# Editing a minibinder against a bacterial alpha/beta fold hydrolase

Target hydrolase: MTETIPPGTRFARLPSPFHFKRGGSLSGAVLAYETWGELSPSGDNAILILPGLSPNAHAAANAGNPEPGWWEAMLGPGKPIDTNRWFVVCVNPLGSCKGSTGAASVNPDTGRAYRLDFPDLSIEDGARAAREVLRELGIERLACVIGNSMGGMGALAFLLLHPGLARSHIQVSGSPQALPFSIAI

Starting binder: MKMVFMVQDEDNIVKVYDENGKLLDEFKTPPNVVPYVEPEDGEIKVYIYDVDDDTISVRIVKQ

Every structure and every effect on binding described here came from computation, not experiment.

## Trial 1: M3→T + D9→Q

Our model estimated that M3→T + D9→Q left binding about the same. Neither the first-strand threonine nor the uncharged loop glutamine gave the binder a reliable placement on the target, which it had lacked from the start. The starting design remained the parent.

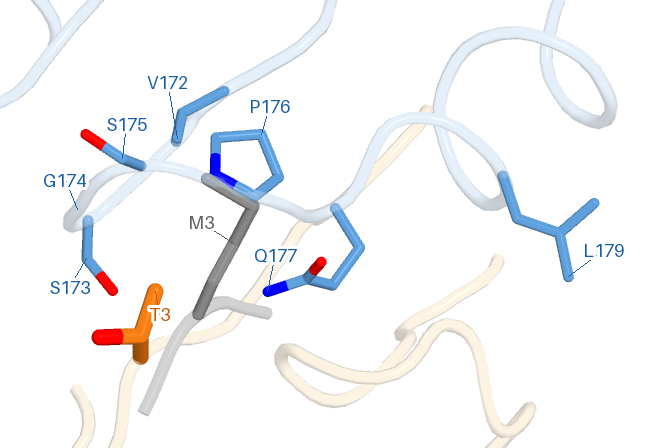
Binder edit M3→T near target V172, S173 and G174, with the old side chain gray, the new one orange and target residues blue. Here and below, any dashes link polar atoms that lie close in one sampled model; some don't hold up in repeat predictions, and the text doesn't count them.

## Trial 2: M1→Q + Y36→E

The predicted outcome of M1→Q + Y36→E was essentially no change. Binder E36, in the fourth strand, lay against target Q171, while Q1 found no lasting partner. Neither edit was kept.

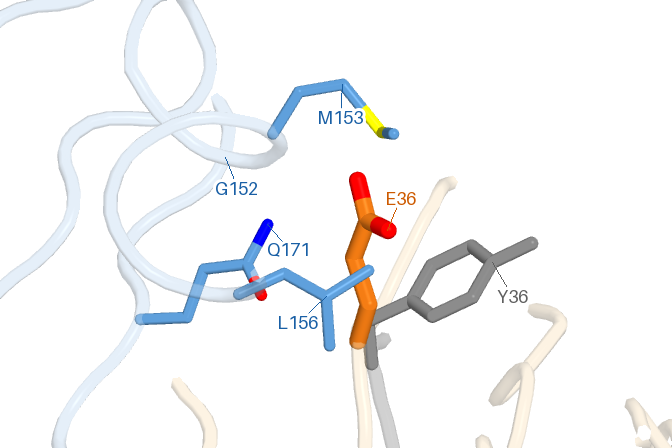
Y36→E with target M153, L156 and Q171.

## Trial 3: M1→K

M1→K presumably left the binder on par with the parent. With either methionine or a positively charged lysine at its tip, the binder's placement was uncertain, and M1 stayed.

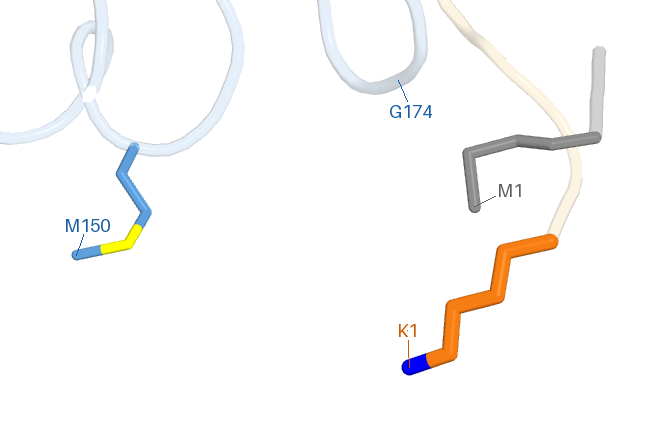
M1→K with target M150 and G174.

## Trial 4: V4→I + Q8→D

The binder with V4→I + Q8→D was predicted to underperform the parent. The edits added bulk and a negative charge to the first strand, but without a dependable complex, no contact could explain the loss. The pair was dropped.

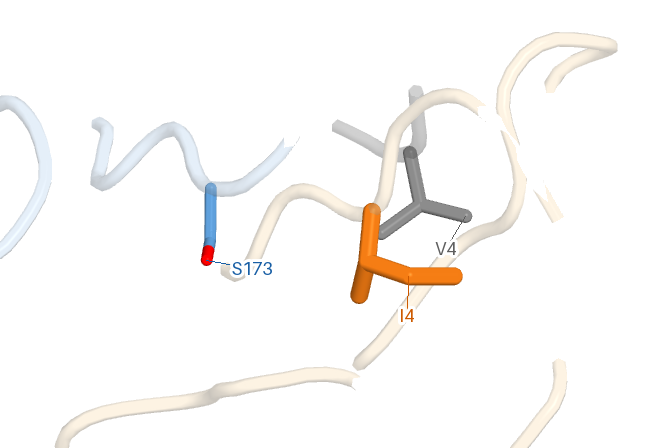
V4→I with target S173.

## Trial 5: Y17→H

The expected effect of Y17→H was that binding became neither stronger nor weaker. A smaller, more polar ring in the second strand left the docking unresolved, and Y17 was retained.

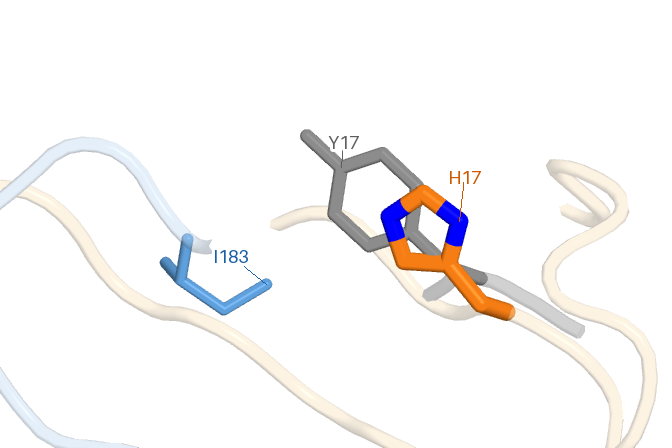
Y17→H with target I183.

## Trial 6: D9→F + E19→I

D9→F + E19→I was classed by prediction as strongly affinity-enhancing, and became the parent. The binder now docked convincingly. F9 rested on target helix residue L159 and formed a backbone hydrogen bond with target strand residue H169, while I19 grazed target A178, L179 and P180.

Both edits replaced loop carboxylates, which are costly to bury, with hydrophobic groups suited to these largely nonpolar surfaces. F9 made the firmer contacts, but neither edit was tested alone.

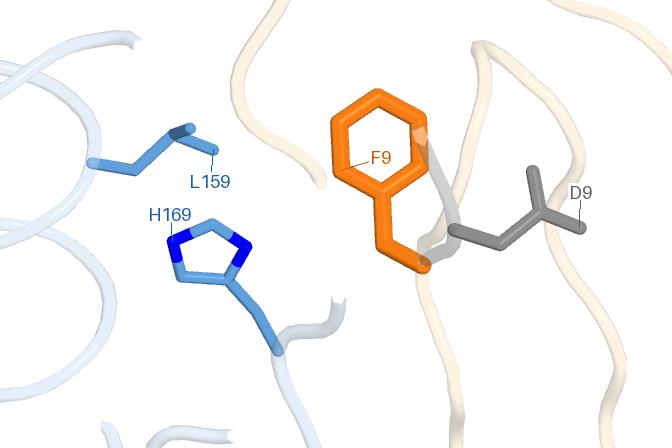
D9→F with target L159 and H169, the two binders superimposed.

## Trial 7: F5→M + M6→H

Our model estimated that F5→M + M6→H greatly diminished binding. In the parent's first strand, F5 had touched target S173 and paired with its backbone, while M6 lay against target I170, P180, F181 and A184. The variant had no reliable placement and was discarded. Changing two neighboring anchors at once may have been too much for this arrangement.

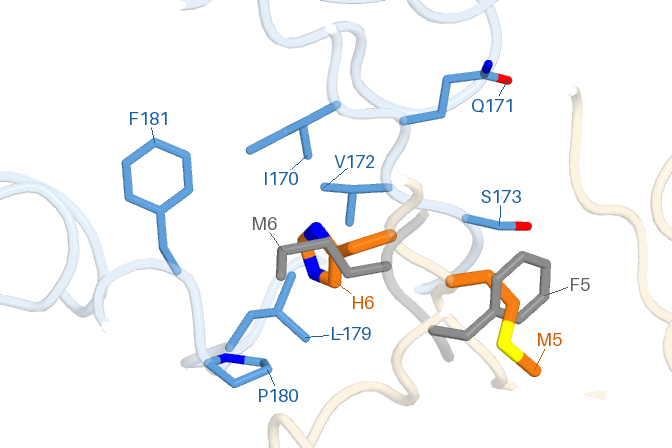
F5→M + M6→H overlaid near target I170, S173, P180 and F181.

## Trial 8: M3→F + Q8→D

The predicted outcome of M3→F + Q8→D was an improvement, and both edits were kept. M3 had only brushed target S173 and G174, whereas F3 packed on S173 and took over its backbone pairing from F5. Binder Q8 had hydrogen-bonded to target S168 and A184 and touched I170; D8 merely grazed R167.

The binder had shifted, its first strand apparently sliding two residues along the target strand. The gain probably reflected this new register, and could not be assigned to either edit.

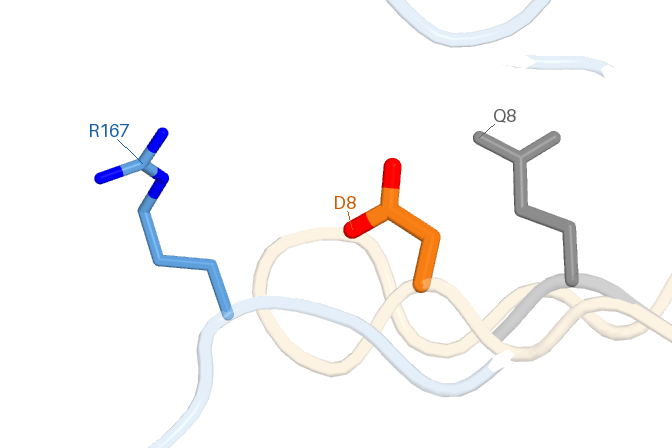
Q8→D with target R167, the two binders superimposed.

## Trial 9: M6→H

M6→H presumably made the binder superior to the parent, which it replaced. H6 preserved methionine's packing on target I170 and P180 and added a hydrogen bond to the P180 backbone. Elsewhere, binder P39 reached target M150.

Histidine can both pack and donate a hydrogen bond, which plausibly suited a nonpolar patch with an available carbonyl. The same edit had been part of the losing pair in trial 7, in the earlier register.

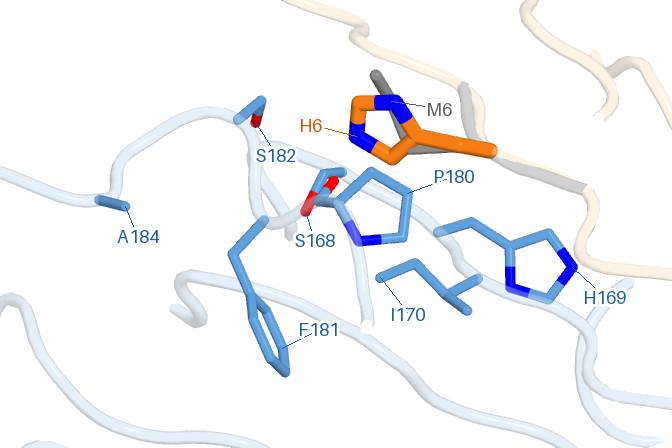
M6→H with target I170, P180 and F181.

## Trial 10: Y17→Q

The binder with Y17→Q was expected to bind less well than the parent and was set aside. Y17 had rested on target P180, but glutamine made no steady contact. Binder V4 and H6 also lost their packing on P180, and V4 left P176. Aromatic rings sit well against proline, and this one may also have steadied its neighbors.

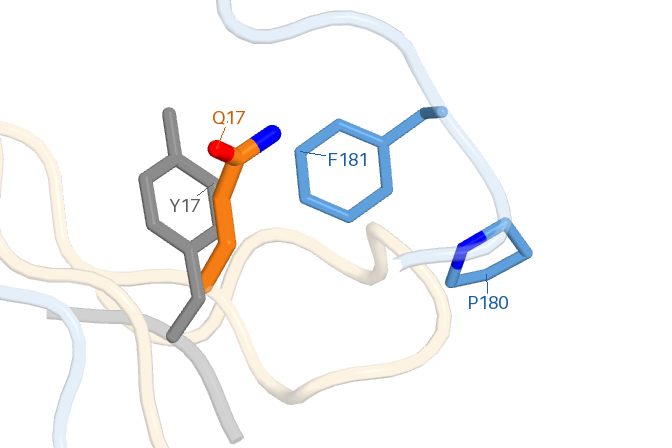
Y17→Q with target P180 and F181.

## Trial 11: P35→A + P39→I

The effect of P35→A + P39→I was that predicted binding became much weaker, so both prolines stayed. Binder position 35 grazed target H169 as before, but I39 gave up proline's contact with target M150 and only skimmed S173. The binder shifted: V37 gained a backbone hydrogen bond to target Q171, while V4, H6 and Y17 lost packing on target P176 or P180. Proline restricts the backbone, so one or both may have held the binder's shape.

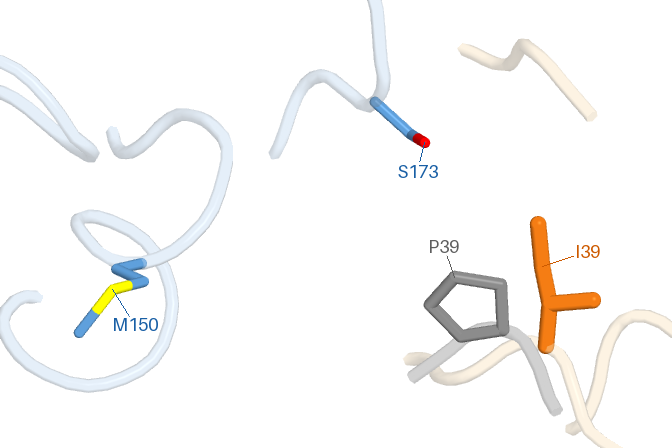
P39→I with target M150 and S173.

## Trial 12: V4→I

V4→I was classed by prediction as affinity-neutral. Isoleucine touched the same target residues as valine, P176, L179 and P180, so the extra carbon apparently fitted without adding anything useful. The parent kept V4.

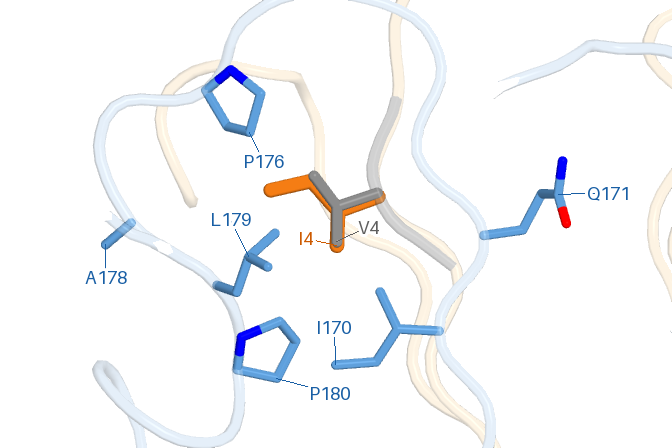
V4→I with target P176, L179 and P180.

## Trial 13: F5→M

Our model estimated that F5→M boosted binding, and this variant became the parent. M5 retained phenylalanine's packing and backbone pairing with target Q171 but no longer touched H169. Binder F3 gained contact with Q171, and V37 exchanged packing on Q171 for a backbone hydrogen bond. Packing of binder H6 on target P180, and of P39 on M150, was lost.

The slimmer, flexible methionine may have let its neighbors settle around Q171. Both edits from trial 7 had now helped when added singly in the new register.

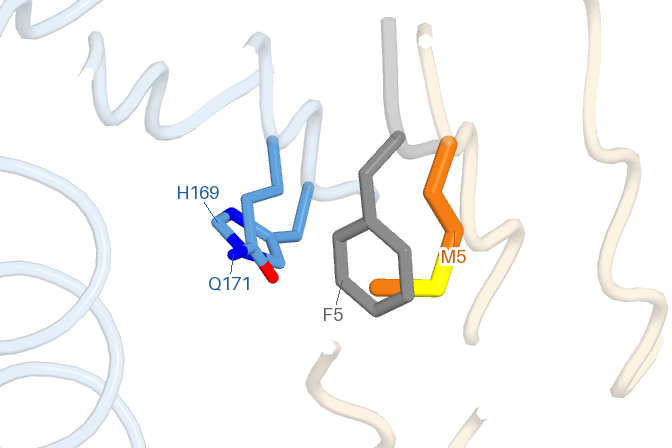
F5→M with target H169 and Q171.

## Trial 14: V7→I + V37→F

The predicted outcome of V7→I + V37→F was a large loss, and the pair was rejected. I7 kept valine's packing and backbone pairing with target H169. F37 lost the backbone hydrogen bond to target Q171 and instead lay on Q171 and S173, both of which binder F3 stopped packing against. New contacts from binder P35 and P39 did not compensate. The added ring may have displaced F3, although I7 could not be excluded as a cause.

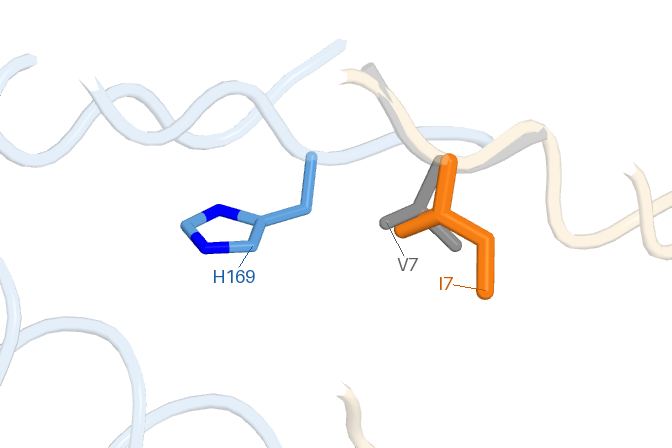
V7→I with target H169.

## Trial 15: F3→K + V34→L

F3→K + V34→L presumably made the binder far inferior to the parent, and neither edit was kept. F3 had covered target Q171 and S173, while V34, in the fourth strand, had nestled against target helix residues L156, L159 and L160. The variant no longer docked reliably. Lysine replaced a flat ring with a flexible, charged chain, and leucine may have overfilled the space beside the helix; either could have been responsible.

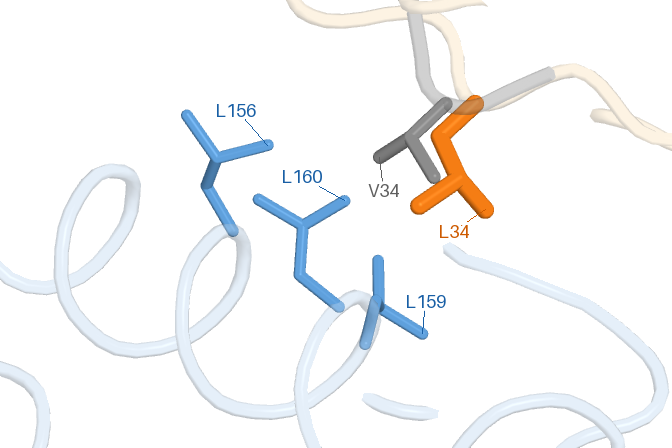
V34→L overlaid near target L156, L159 and L160.

## Trial 16: Y17→N

The binder with Y17→N was predicted to fall far short of the parent, so tyrosine stayed. Y17 had only brushed target I183, and N17 had no stable partner. Binder K2 lost target G174 and F3 lost Q171, though V37 gained packing there. Such a light direct contact hardly explained so large a loss. Together with trial 10, this suggested that the ring supported the docked binder's own structure.

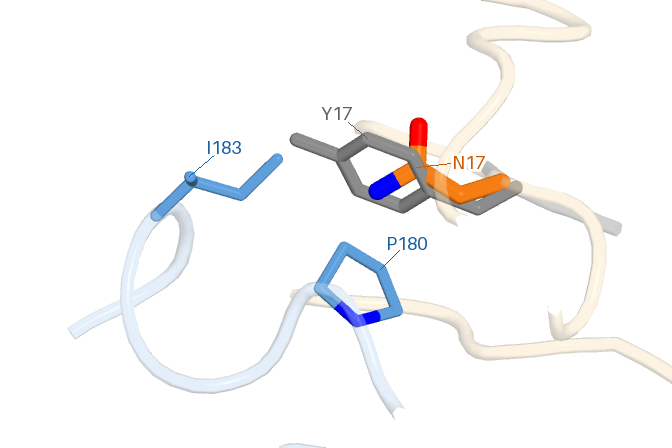
Y17→N with target P180 and I183.

## Trial 17: M1→S + K2→L

The expected effect of M1→S + K2→L was little or no change in binding, and the parent stood. S1 kept the hydrogen bond to target S173, which used the binder's backbone and so needed no particular side chain. L2 only skimmed target S173 and G174, where K2 had packed on G174.

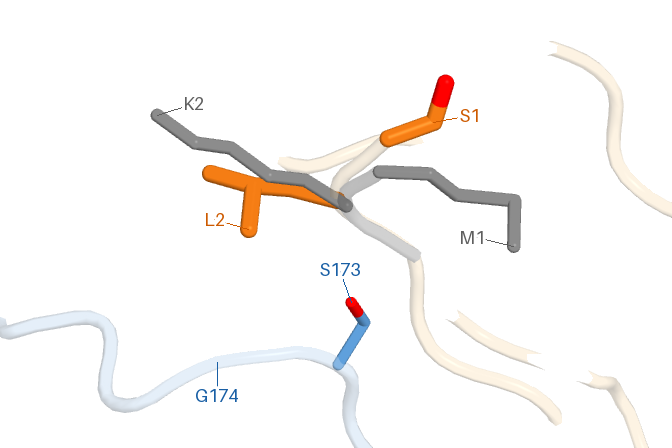
M1→S + K2→L with target S173 and G174.

## Trial 18: M5→R

M5→R was classed by prediction as strongly affinity-reducing and was discarded. M5 had packed and paired with target Q171, but with arginine the binder had no dependable placement. Since both phenylalanine and methionine had supported docking here, this central site probably could not accommodate a long, charged side chain.

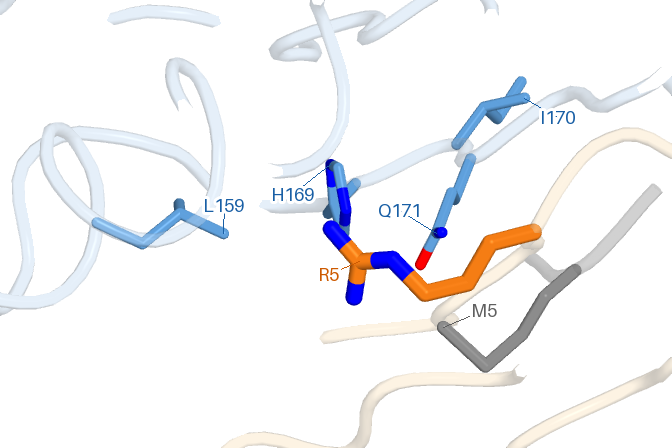
M5→R overlaid near target L159, H169 and Q171.

## What the target wants from a binder

The best design came from trial 13 and carried M3→F + F5→M + M6→H + Q8→D + D9→F + E19→I. It had a confidently modelled interface and was predicted to bind far better than the start.

Final binder: MKFVMHVDFEDNIVKVYDINGKLLDEFKTPPNVVPYVEPEDGEIKVYIYDVDDDTISVRIVKQ

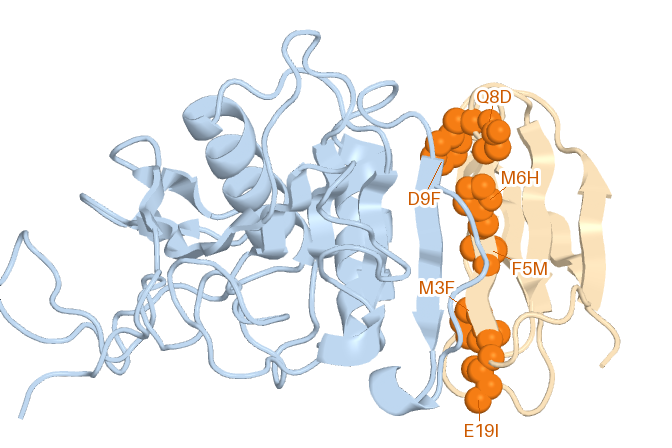
The whole final complex, with the target pale blue, the binder pale orange and side chains that differ from the start as orange spheres.

The predictions favored a binder that extended the target's sheet, with the backbones of binder F3, M5, V7 and F9 pairing with target S173, Q171, H169 and R167, respectively. Along this strand they favored an aromatic ring at position 3, a flexible nonpolar chain at 5, histidine at 6 beside target I170, and small branched hydrophobes at 4 and 7. Binder F9, V34, Y36 and Y49 supplied hydrophobic cover for target helix residues L156, L159 and L160. The preferences at 3, 7, 9 and 34 rested on paired edits, and Y36 and Y49 were not varied after docking emerged.

Binder positions 1 and 2 appeared tolerant. The predictions disfavored arginine at 5, polar amides in place of Y17, and the pairs that removed prolines 35 and 39, enlarged 7 and 37, or charged 3 while enlarging 34. The preferences at 5 and 6 emerged only after the strand shifted, so they may hold only in that register.